# Designing a minibinder for a Rosistilla nickel uptake protein

The target is the nickel uptake substrate-specific transmembrane region from Rosistilla, possibly just one domain of it.

Target sequence: MRNLITTLRLALCSLPLLVGCGQQQFPGEQPVFPIEGVVTVDGKPVENIQIALHPAGDLNAEKPFYPQGFTDAEGNVKVSTYADGDGAPAGDYRVTFVLKEYNLLSRSFTGPNRLSAQYADSAKTPITLSVGPDQSNDLGKLDFESN

Starting binder: SEEVTVTVFQAKPGEVQVNIRIREGGERRFIRVRIEEDEEEGREVLYSKKELEELARELKEKVREAVEKGLSDEEIREIVREAFEEFRERVLQQ

The two are predicted to dock like this:
């Protein structure tokens, strides 16, 4: 009898903790899902490619969100919306990419985009991603040609 | 008890987000500041993780003080913007 009661209490505590220990959302924030991908330019990984996810649908969300990210030294994609690396809300996106030269002295990106202009334009980019729960949200392996 | 959490991350070069979570007893306040660096300058600065962590610590202390003084969310947003400008000047002059 006491062992069964103790077991039920542990199970009940586990269920609320799983929900309560999840990501704490701000009022008006949507659930987010991680995004994966690897980007190369002329067949080589390139860091600091700027990435943006543009909702394909209406931007009339009560609070706007801006999923954005960049690549690491291995070309791995990291997308952030509300917290570092948290991904993006569920939805369909047009995905833009910009690569500029990094100037170490100014600590900033300068100069012209090294990728075709179509990839920087949310209306023209051929790259899309459907983000959702319970799936791999993966851009895959993308290889761009530099200008 | 009062609890202040400040998260700072760089969404992309030239954009920093500051997310502030305040717990006052059973009440929650959520303040978000999206800082887009000056398009006039045309610079897209990349801050290091260490630099952003230091800013988060500085902001936590400033926000805690502002909460104790009963300042509004907009007053706290202005404090954050001013602190970020001082931080940016400090980083870029190094």
């Amino acid at each position: 009898m006491r062992n069964l009661i103790t077991t039920l209490r542990l199970a009940l505590c586990s269920l609320p903790l799983l929900v309560g220990c999840g990501q704490q959302q701000f009022p008006g924030e949507q659930p987010v899902f991680p995004i994966e991908g690897v980007v190369t330019v002329d067949g080589k990984p390139v860091e600091n490619i700027q990435i943006a996810l543009h909702p394909a649908g209406d931007l009339n969300a009560e609070k706007p969100f801006y999923p954005q990210g960049f690549t690491d030294a291995e070309g791995n994609v990291k997308v952030s919306t509300y917290a570092d690396g948290d991904g993006a809300p569920a939805g369909d996106y047009r995905v833009t990419f910009v690569l500029k030269e990094y100037n170490l002295l100014s600590r900033s990106f300068t100069g012209p985009n090294r990728l075709s202009a179509q990839y920087a334009d949310s209306a023209k980019t051929p790259i899309t991603l459907s983000v959702g729960p319970d799936q791999s949200n993966d851009l895959g392996k993308l290889d761009f040609e530099s200008n | 008890s009062e609890e202040v959490t400040v998260t700072v991350f760089q969404a992309k070069p030239g954009e920093v987000q500051v997310n502030i979570r305040i717990r006052e007893g059973g009440e929650r306040r959520f303040i978000r500041v999206r800082i887009e660096e000056d398009e006039e300058e045309g610079r897209e600065v990349l801050y290091s993780k260490k630099e952003l962590e230091e800013l988060a610590r500085e902001l936590k202390e400033k926000v805690r003080e502002a909460v104790e003084k009963g300042l509004s969310d907009e007053e706290i947003r202005e404090i954050v913007r001013e602190a970020f400008e001082e931080f940016r000047e400090r980083v870029l002059q190094q």

All structures and binding effects here are computed predictions rather than measurements.

## The binder's sheet and helices

Would you expect F30Y + V45Q + V91Y to help this binder engage the target? No, predicted engagement seems unaffected, so the starting design remains the running best. Tyr30, on the binder's third strand, adds the target's Pro27 to its contact with Phe26. In a binder loop, Gln45 hydrogen-bonds to the target's backbone, but neighbouring Leu46 loses its bonds to the target's Arg107. Gains and losses may cancel.

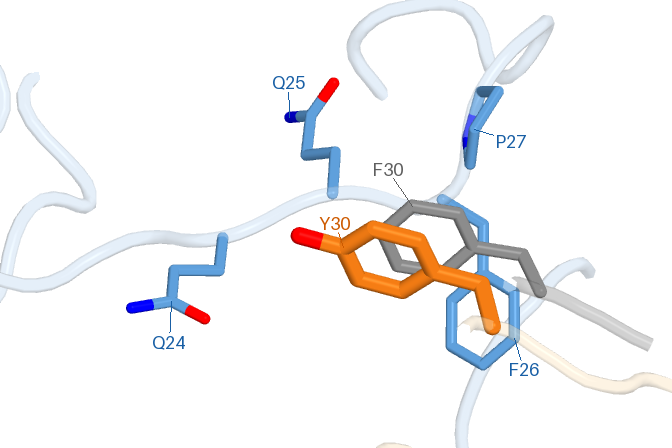
F30Y beside target Phe26 and Pro27, with the old side chain gray, the new one orange and target residues blue. These views use one predicted model apiece and draw its polar contacts as dashes; the description keeps to bonds found in a majority of the models.

How would you rate K12Y + N19F + R21Y? Most likely harmful to predicted binding. On the binder's second strand, Phe19 trades a hydrogen bond to the target's Tyr82 backbone for packing, and Tyr21 leaves the target's Phe26 for Gln24. Tyr12 reaches the target's Gln50, while contacts elsewhere slip. No single swap can be blamed.

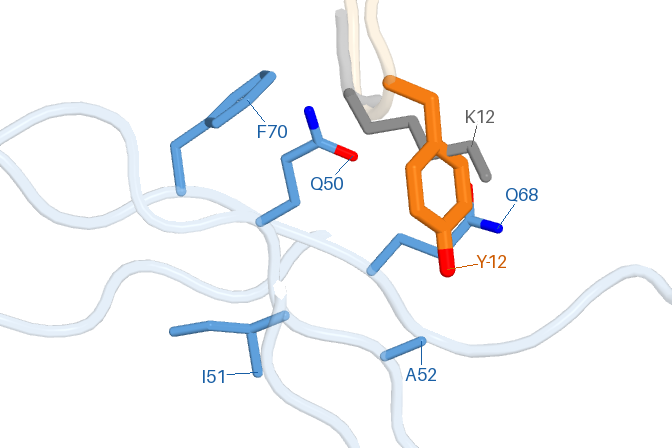
K12Y beside target Gln50, Gln68 and Phe70.

Is the R32K + E51W variant worse at binding than the running best? Yes, it is predicted to be worse, with no reliable placement on the target. Binder Arg32 only grazes the target, but Glu51, on the first helix, forms a salt bridge with the target's Arg107. Tryptophan cannot supply that charge, which may explain the loss.

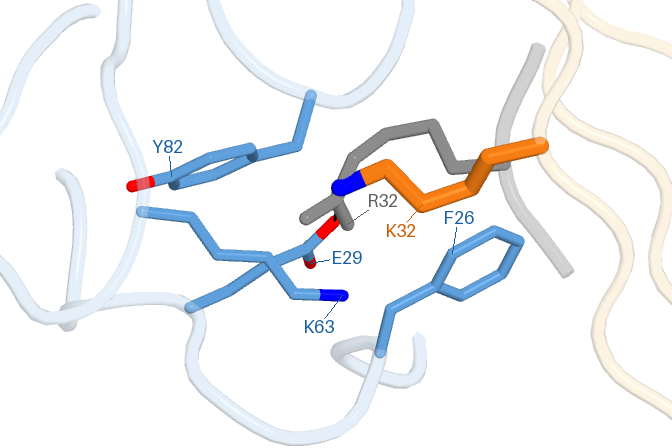
R32K beside target Glu29 and Tyr82.

Does N19W + F30Y raise, lower or preserve binding? It is predicted to preserve it. Binder Trp19 gives up the backbone hydrogen bond but lies against the target's Phe26 and Tyr82, and Tyr30 spreads along target Gln24 to Pro27. Aromatic packing may compensate for the missing bond.

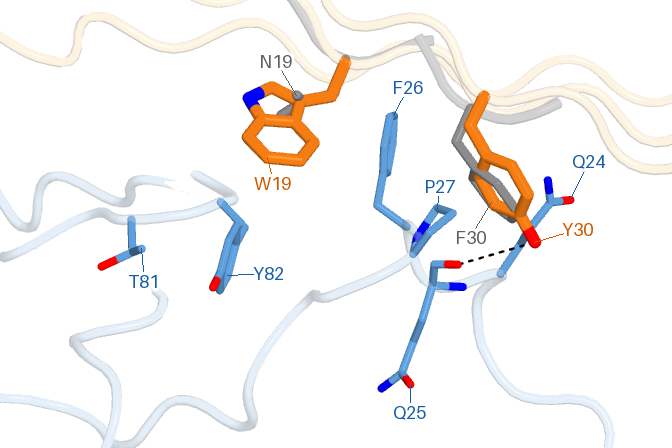
F30Y + N19W beside target Phe26, Pro27 and Tyr82.

## The binder's loops and flanking strands

Does P13F + G42Y make the binder grip better? No, predicted binding is far worse, and the complex becomes uncertain. Binder Pro13 normally nestles against the target's Gln50, Phe70 and Phe109, while Gly42 makes no lasting contact. Both proline and glycine shape loops, so either replacement could distort this surface.

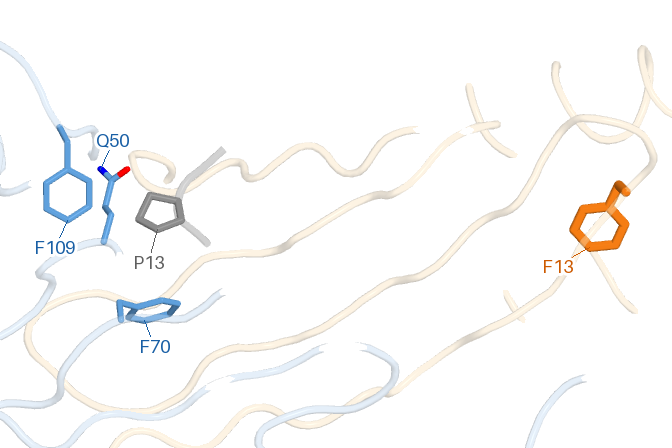
P13F laid onto the earlier pose beside target Gln50, Phe70 and Phe109.

Would you expect I31L + R34M to help engagement? No, the prediction is about the same. Binder position 31 stays out of the interface, and Met34 only brushes the target's Tyr66, where Arg34 rests. That third-strand contact appears dispensable.

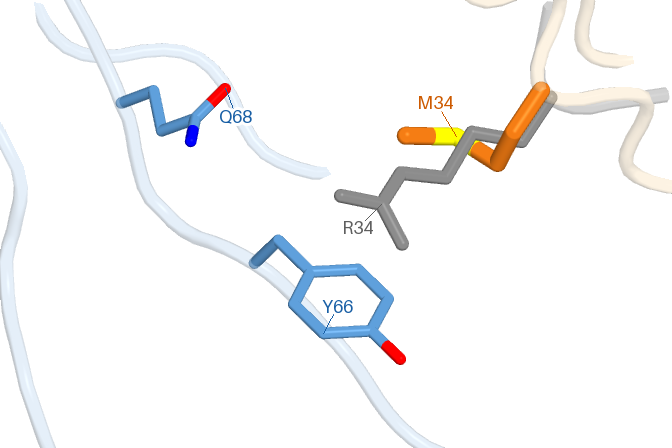
R34M beside target Tyr66 and Gln68.

How would you rate A11L + P13E? Most likely very harmful, with no dependable predicted complex. Leucine adds bulk where the binder's first strand skirts target Gln68 to Phe70, and glutamate puts a charge where Pro13 meets two target phenylalanines. Either could be responsible.

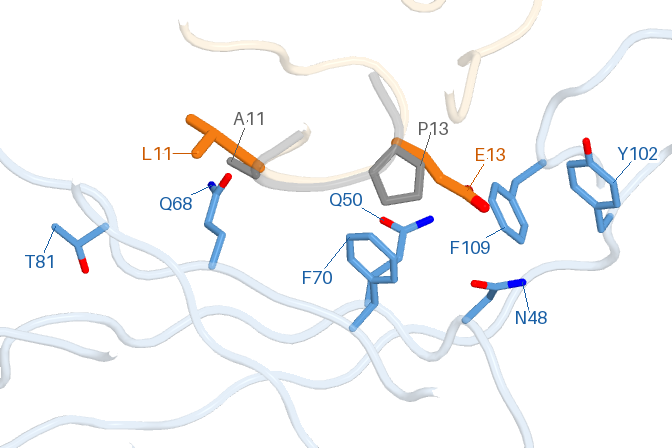
P13E + A11L laid onto the earlier pose beside target Gln68, Phe70 and Phe109.

Is F9L + R21L + L46A worse than the running best? Yes, far worse in the prediction, which finds no convincing arrangement. Binder Phe9 covers the target's Ser80 and Tyr82 to Asp84, Arg21 leans on target Phe26, and Leu46 sits among target Phe70, Tyr102 and Phe109. Shrinking all three probably removes too much packing.

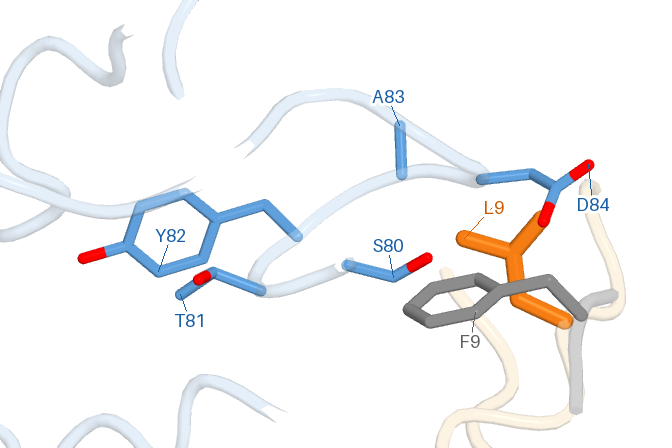
F9L laid onto the earlier pose beside target Ser80, Tyr82, Ala83 and Asp84.

Does R28Y + L46K + L92R raise, lower or preserve binding? It lowers predicted binding sharply and leaves the binder's placement unresolved. Binder Arg28 and Leu92 have little or no target contact, so suspicion falls on Lys46, which brings a positive charge to an aromatic patch beside the target's Arg107.

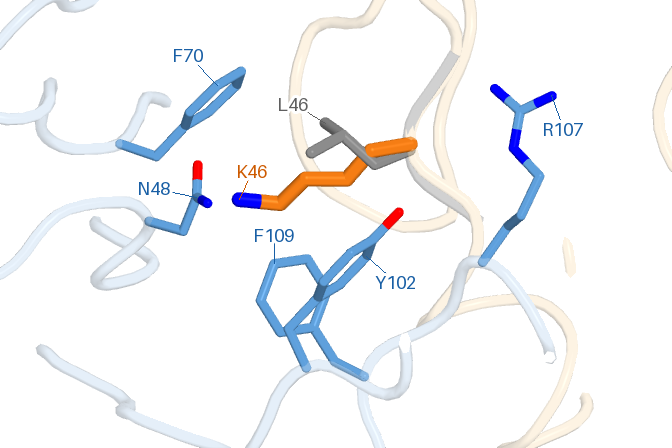
L46K laid onto the earlier pose beside target Phe70, Tyr102, Arg107 and Phe109.

## Binder position 44 and the strands

Does E44K make the binder grip better? Yes, predicted binding goes up, and this becomes the running best. Glu44, in a binder loop, has a salt bridge to the target's Lys100 and hydrogen bonds to its Gln50 and Phe109 backbone, whereas Lys44 only skims target Arg107 to Phe109. The local contacts do not explain the gain, though binder Phe9, Phe30 and Arg32 find new ones elsewhere.

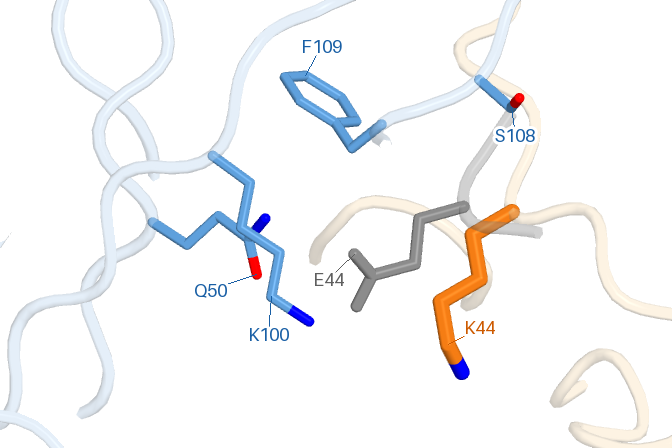
E44K beside target Gln50, Lys100 and Phe109.

Would you expect K12A + Q17R to help engagement? Yes, it should help according to the prediction, and both swaps join the running best. Binder Ala12 withdraws from the target's Gln68, while Arg17, on the second strand, hydrogen-bonds to Gln68 and the target's Tyr66 backbone. Arginine's reach plausibly helps, perhaps using room that alanine frees, but the effects cannot be separated.

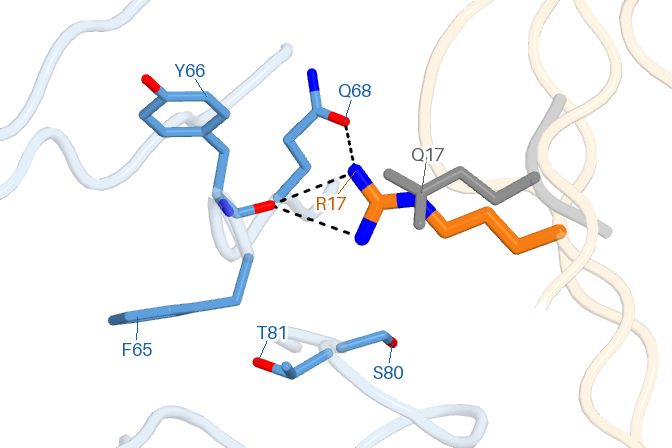
Q17R beside target Tyr66, Gln68 and Thr81.

How would you rate R32V + K44L? Most likely neutral for predicted binding, so neither is kept. Binder Val32 loses contact with the target's Tyr82, while Leu44 rests against target Phe109 and pairs with its backbone. This hints that the earlier gain owes more to removing glutamate than to adding a positive charge.

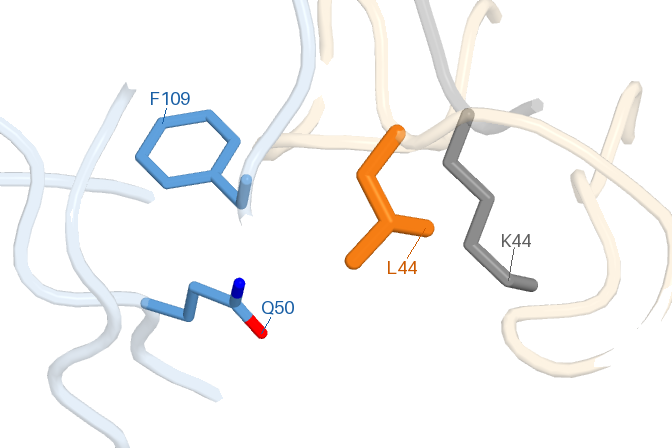
K44L beside target Gln50 and Phe109.

Is F9H + I22L + L92A worse than the running best? Yes, predicted binding is far worse. Binder His9 retains only the target's Asp84 from the broad patch under Phe9, and Arg17 loses its bond to target Gln68. The smaller, more polar ring is the likeliest cause, although the other swaps, which hardly meet the target, could disturb the binder's fold.

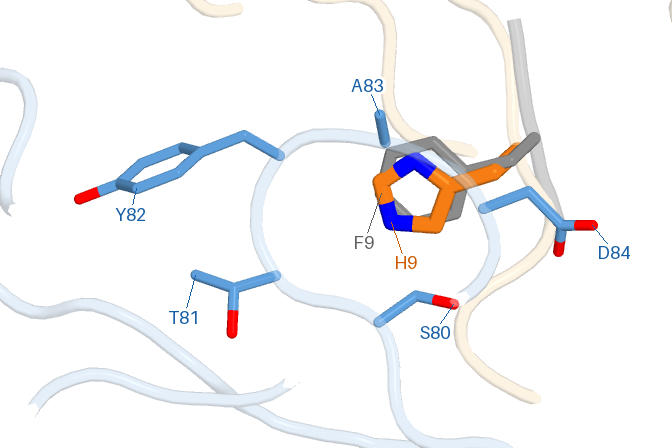
F9H beside target Ser80, Tyr82, Ala83 and Asp84.

## The sheet facing the target's loops

Does R21Y + G25K + F30Y raise, lower or preserve binding? It raises predicted binding, and all three enter the running best. Binder Tyr21 gives up a salt bridge with the target's Glu29 and settles on Gln24, Tyr30 covers target Phe26 and Pro27, and binder Arg32 now lies against Glu29. Lys25 makes no lasting contact. Both tyrosines appear in earlier rounds without a gain, so the benefit may depend on the combination or on the swaps already kept.

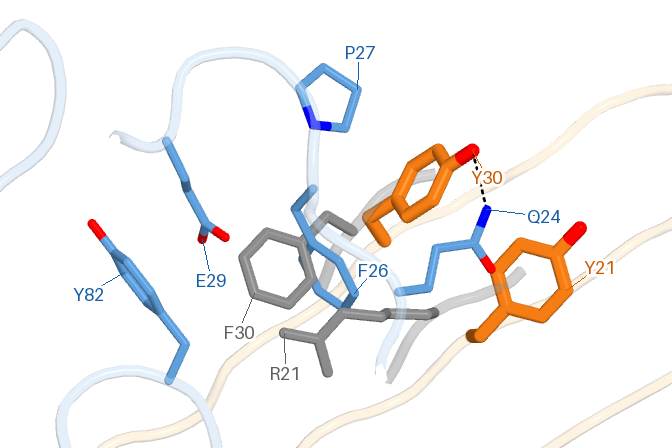
F30Y + R21Y beside target Gln24, Phe26, Pro27 and Glu29.

Does A11H make the binder grip better? No, it is predicted to bind worse. Binder His11 gains contacts with the target's Tyr66, Gln68 and Ser80, but the backbone pairing with target Gly69 disappears, as does binder Arg17's bond to Tyr66. The larger side chain probably pushes the strands apart, which also fits the round containing A11L.

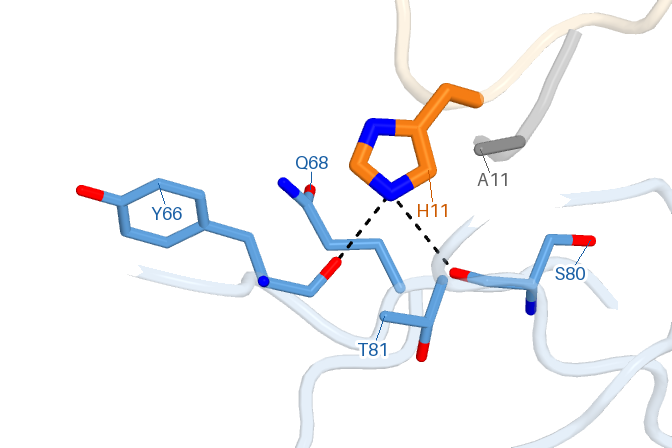
A11H beside target Tyr66, Gln68 and Ser80.

Would you expect R34Y to help engagement? No, predicted engagement seems unchanged, and the swap is dropped. Binder Tyr34 rests against the target's Tyr66 just as arginine does, so an aromatic partner appears to offer no advantage.

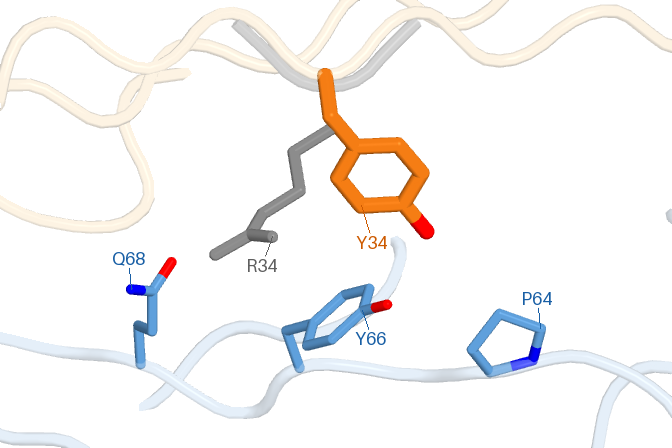
R34Y beside target Pro64, Tyr66 and Gln68.

How would you rate N19S + R34E + V91A? Most likely very harmful to predicted binding, and the binder shifts position. Binder Ser19 loses the bond to the target's Tyr82 backbone without tryptophan's compensating surface, and Glu34 leaves target Tyr66. Ala91, on the second helix, gains a backbone bond to target Arg107, but the shortened side chains may together support the interface too weakly.

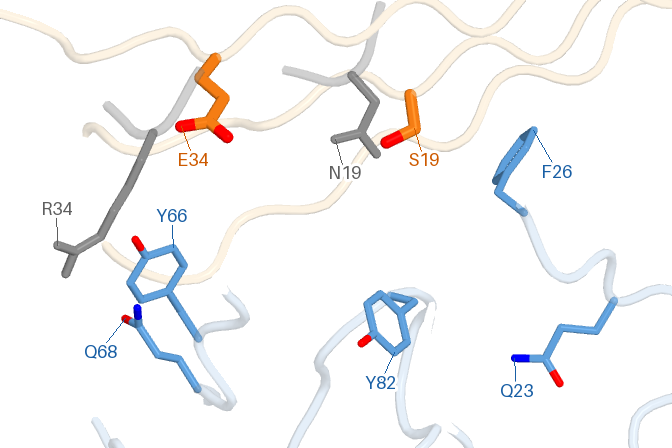
N19S + R34E beside target Phe26, Tyr66 and Tyr82.

## The interface as a whole

The best design carries K12A + Q17R + R21Y + G25K + F30Y + E44K. It is predicted to bind far better than the start, with a confidently modelled interface.

Final binder: SEEVTVTVFQAAPGEVRVNIYIREKGERRYIRVRIEEDEEEGRKVLYSKKELEELARELKEKVREAVEKGLSDEEIREIVREAFEEFRERVLQQ

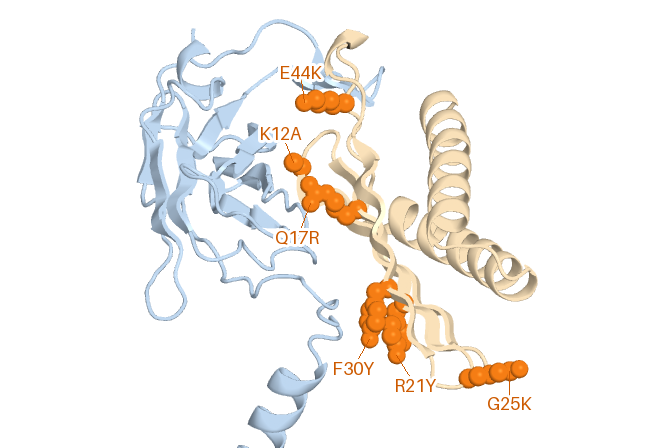
The final complex, with the target pale blue, the binder pale orange and changed side chains as orange spheres.

The predictions favor keeping the binder's hydrophobic anchors: Phe9 on the target's Ser80 to Asp84 stretch, Pro13 against target Phe70 and Phe109, and Leu46 beside target Tyr102 and Phe109. Every variant that alters one fares far worse, though always with other swaps present. Binder Glu51 also seems worth keeping opposite target Arg107.

Near the target's Gln68 and Gly69, they favor small residues at binder positions 11 and 12, with a long hydrogen-bond donor at 17. Binder position 19 accommodates asparagine or tryptophan, and tyrosines at 21 and 30 suit the target's Gln24 to Pro27 loop in the final combination. Binder position 34 tolerates arginine, methionine or tyrosine, while 44 prefers lysine, or apparently leucine, to glutamate.

They disfavor bulk at binder position 11, glutamate at 44, and smaller or charged replacements for the anchors. Extra contacts alone are no promise of better predicted binding, especially when they cost a backbone pairing.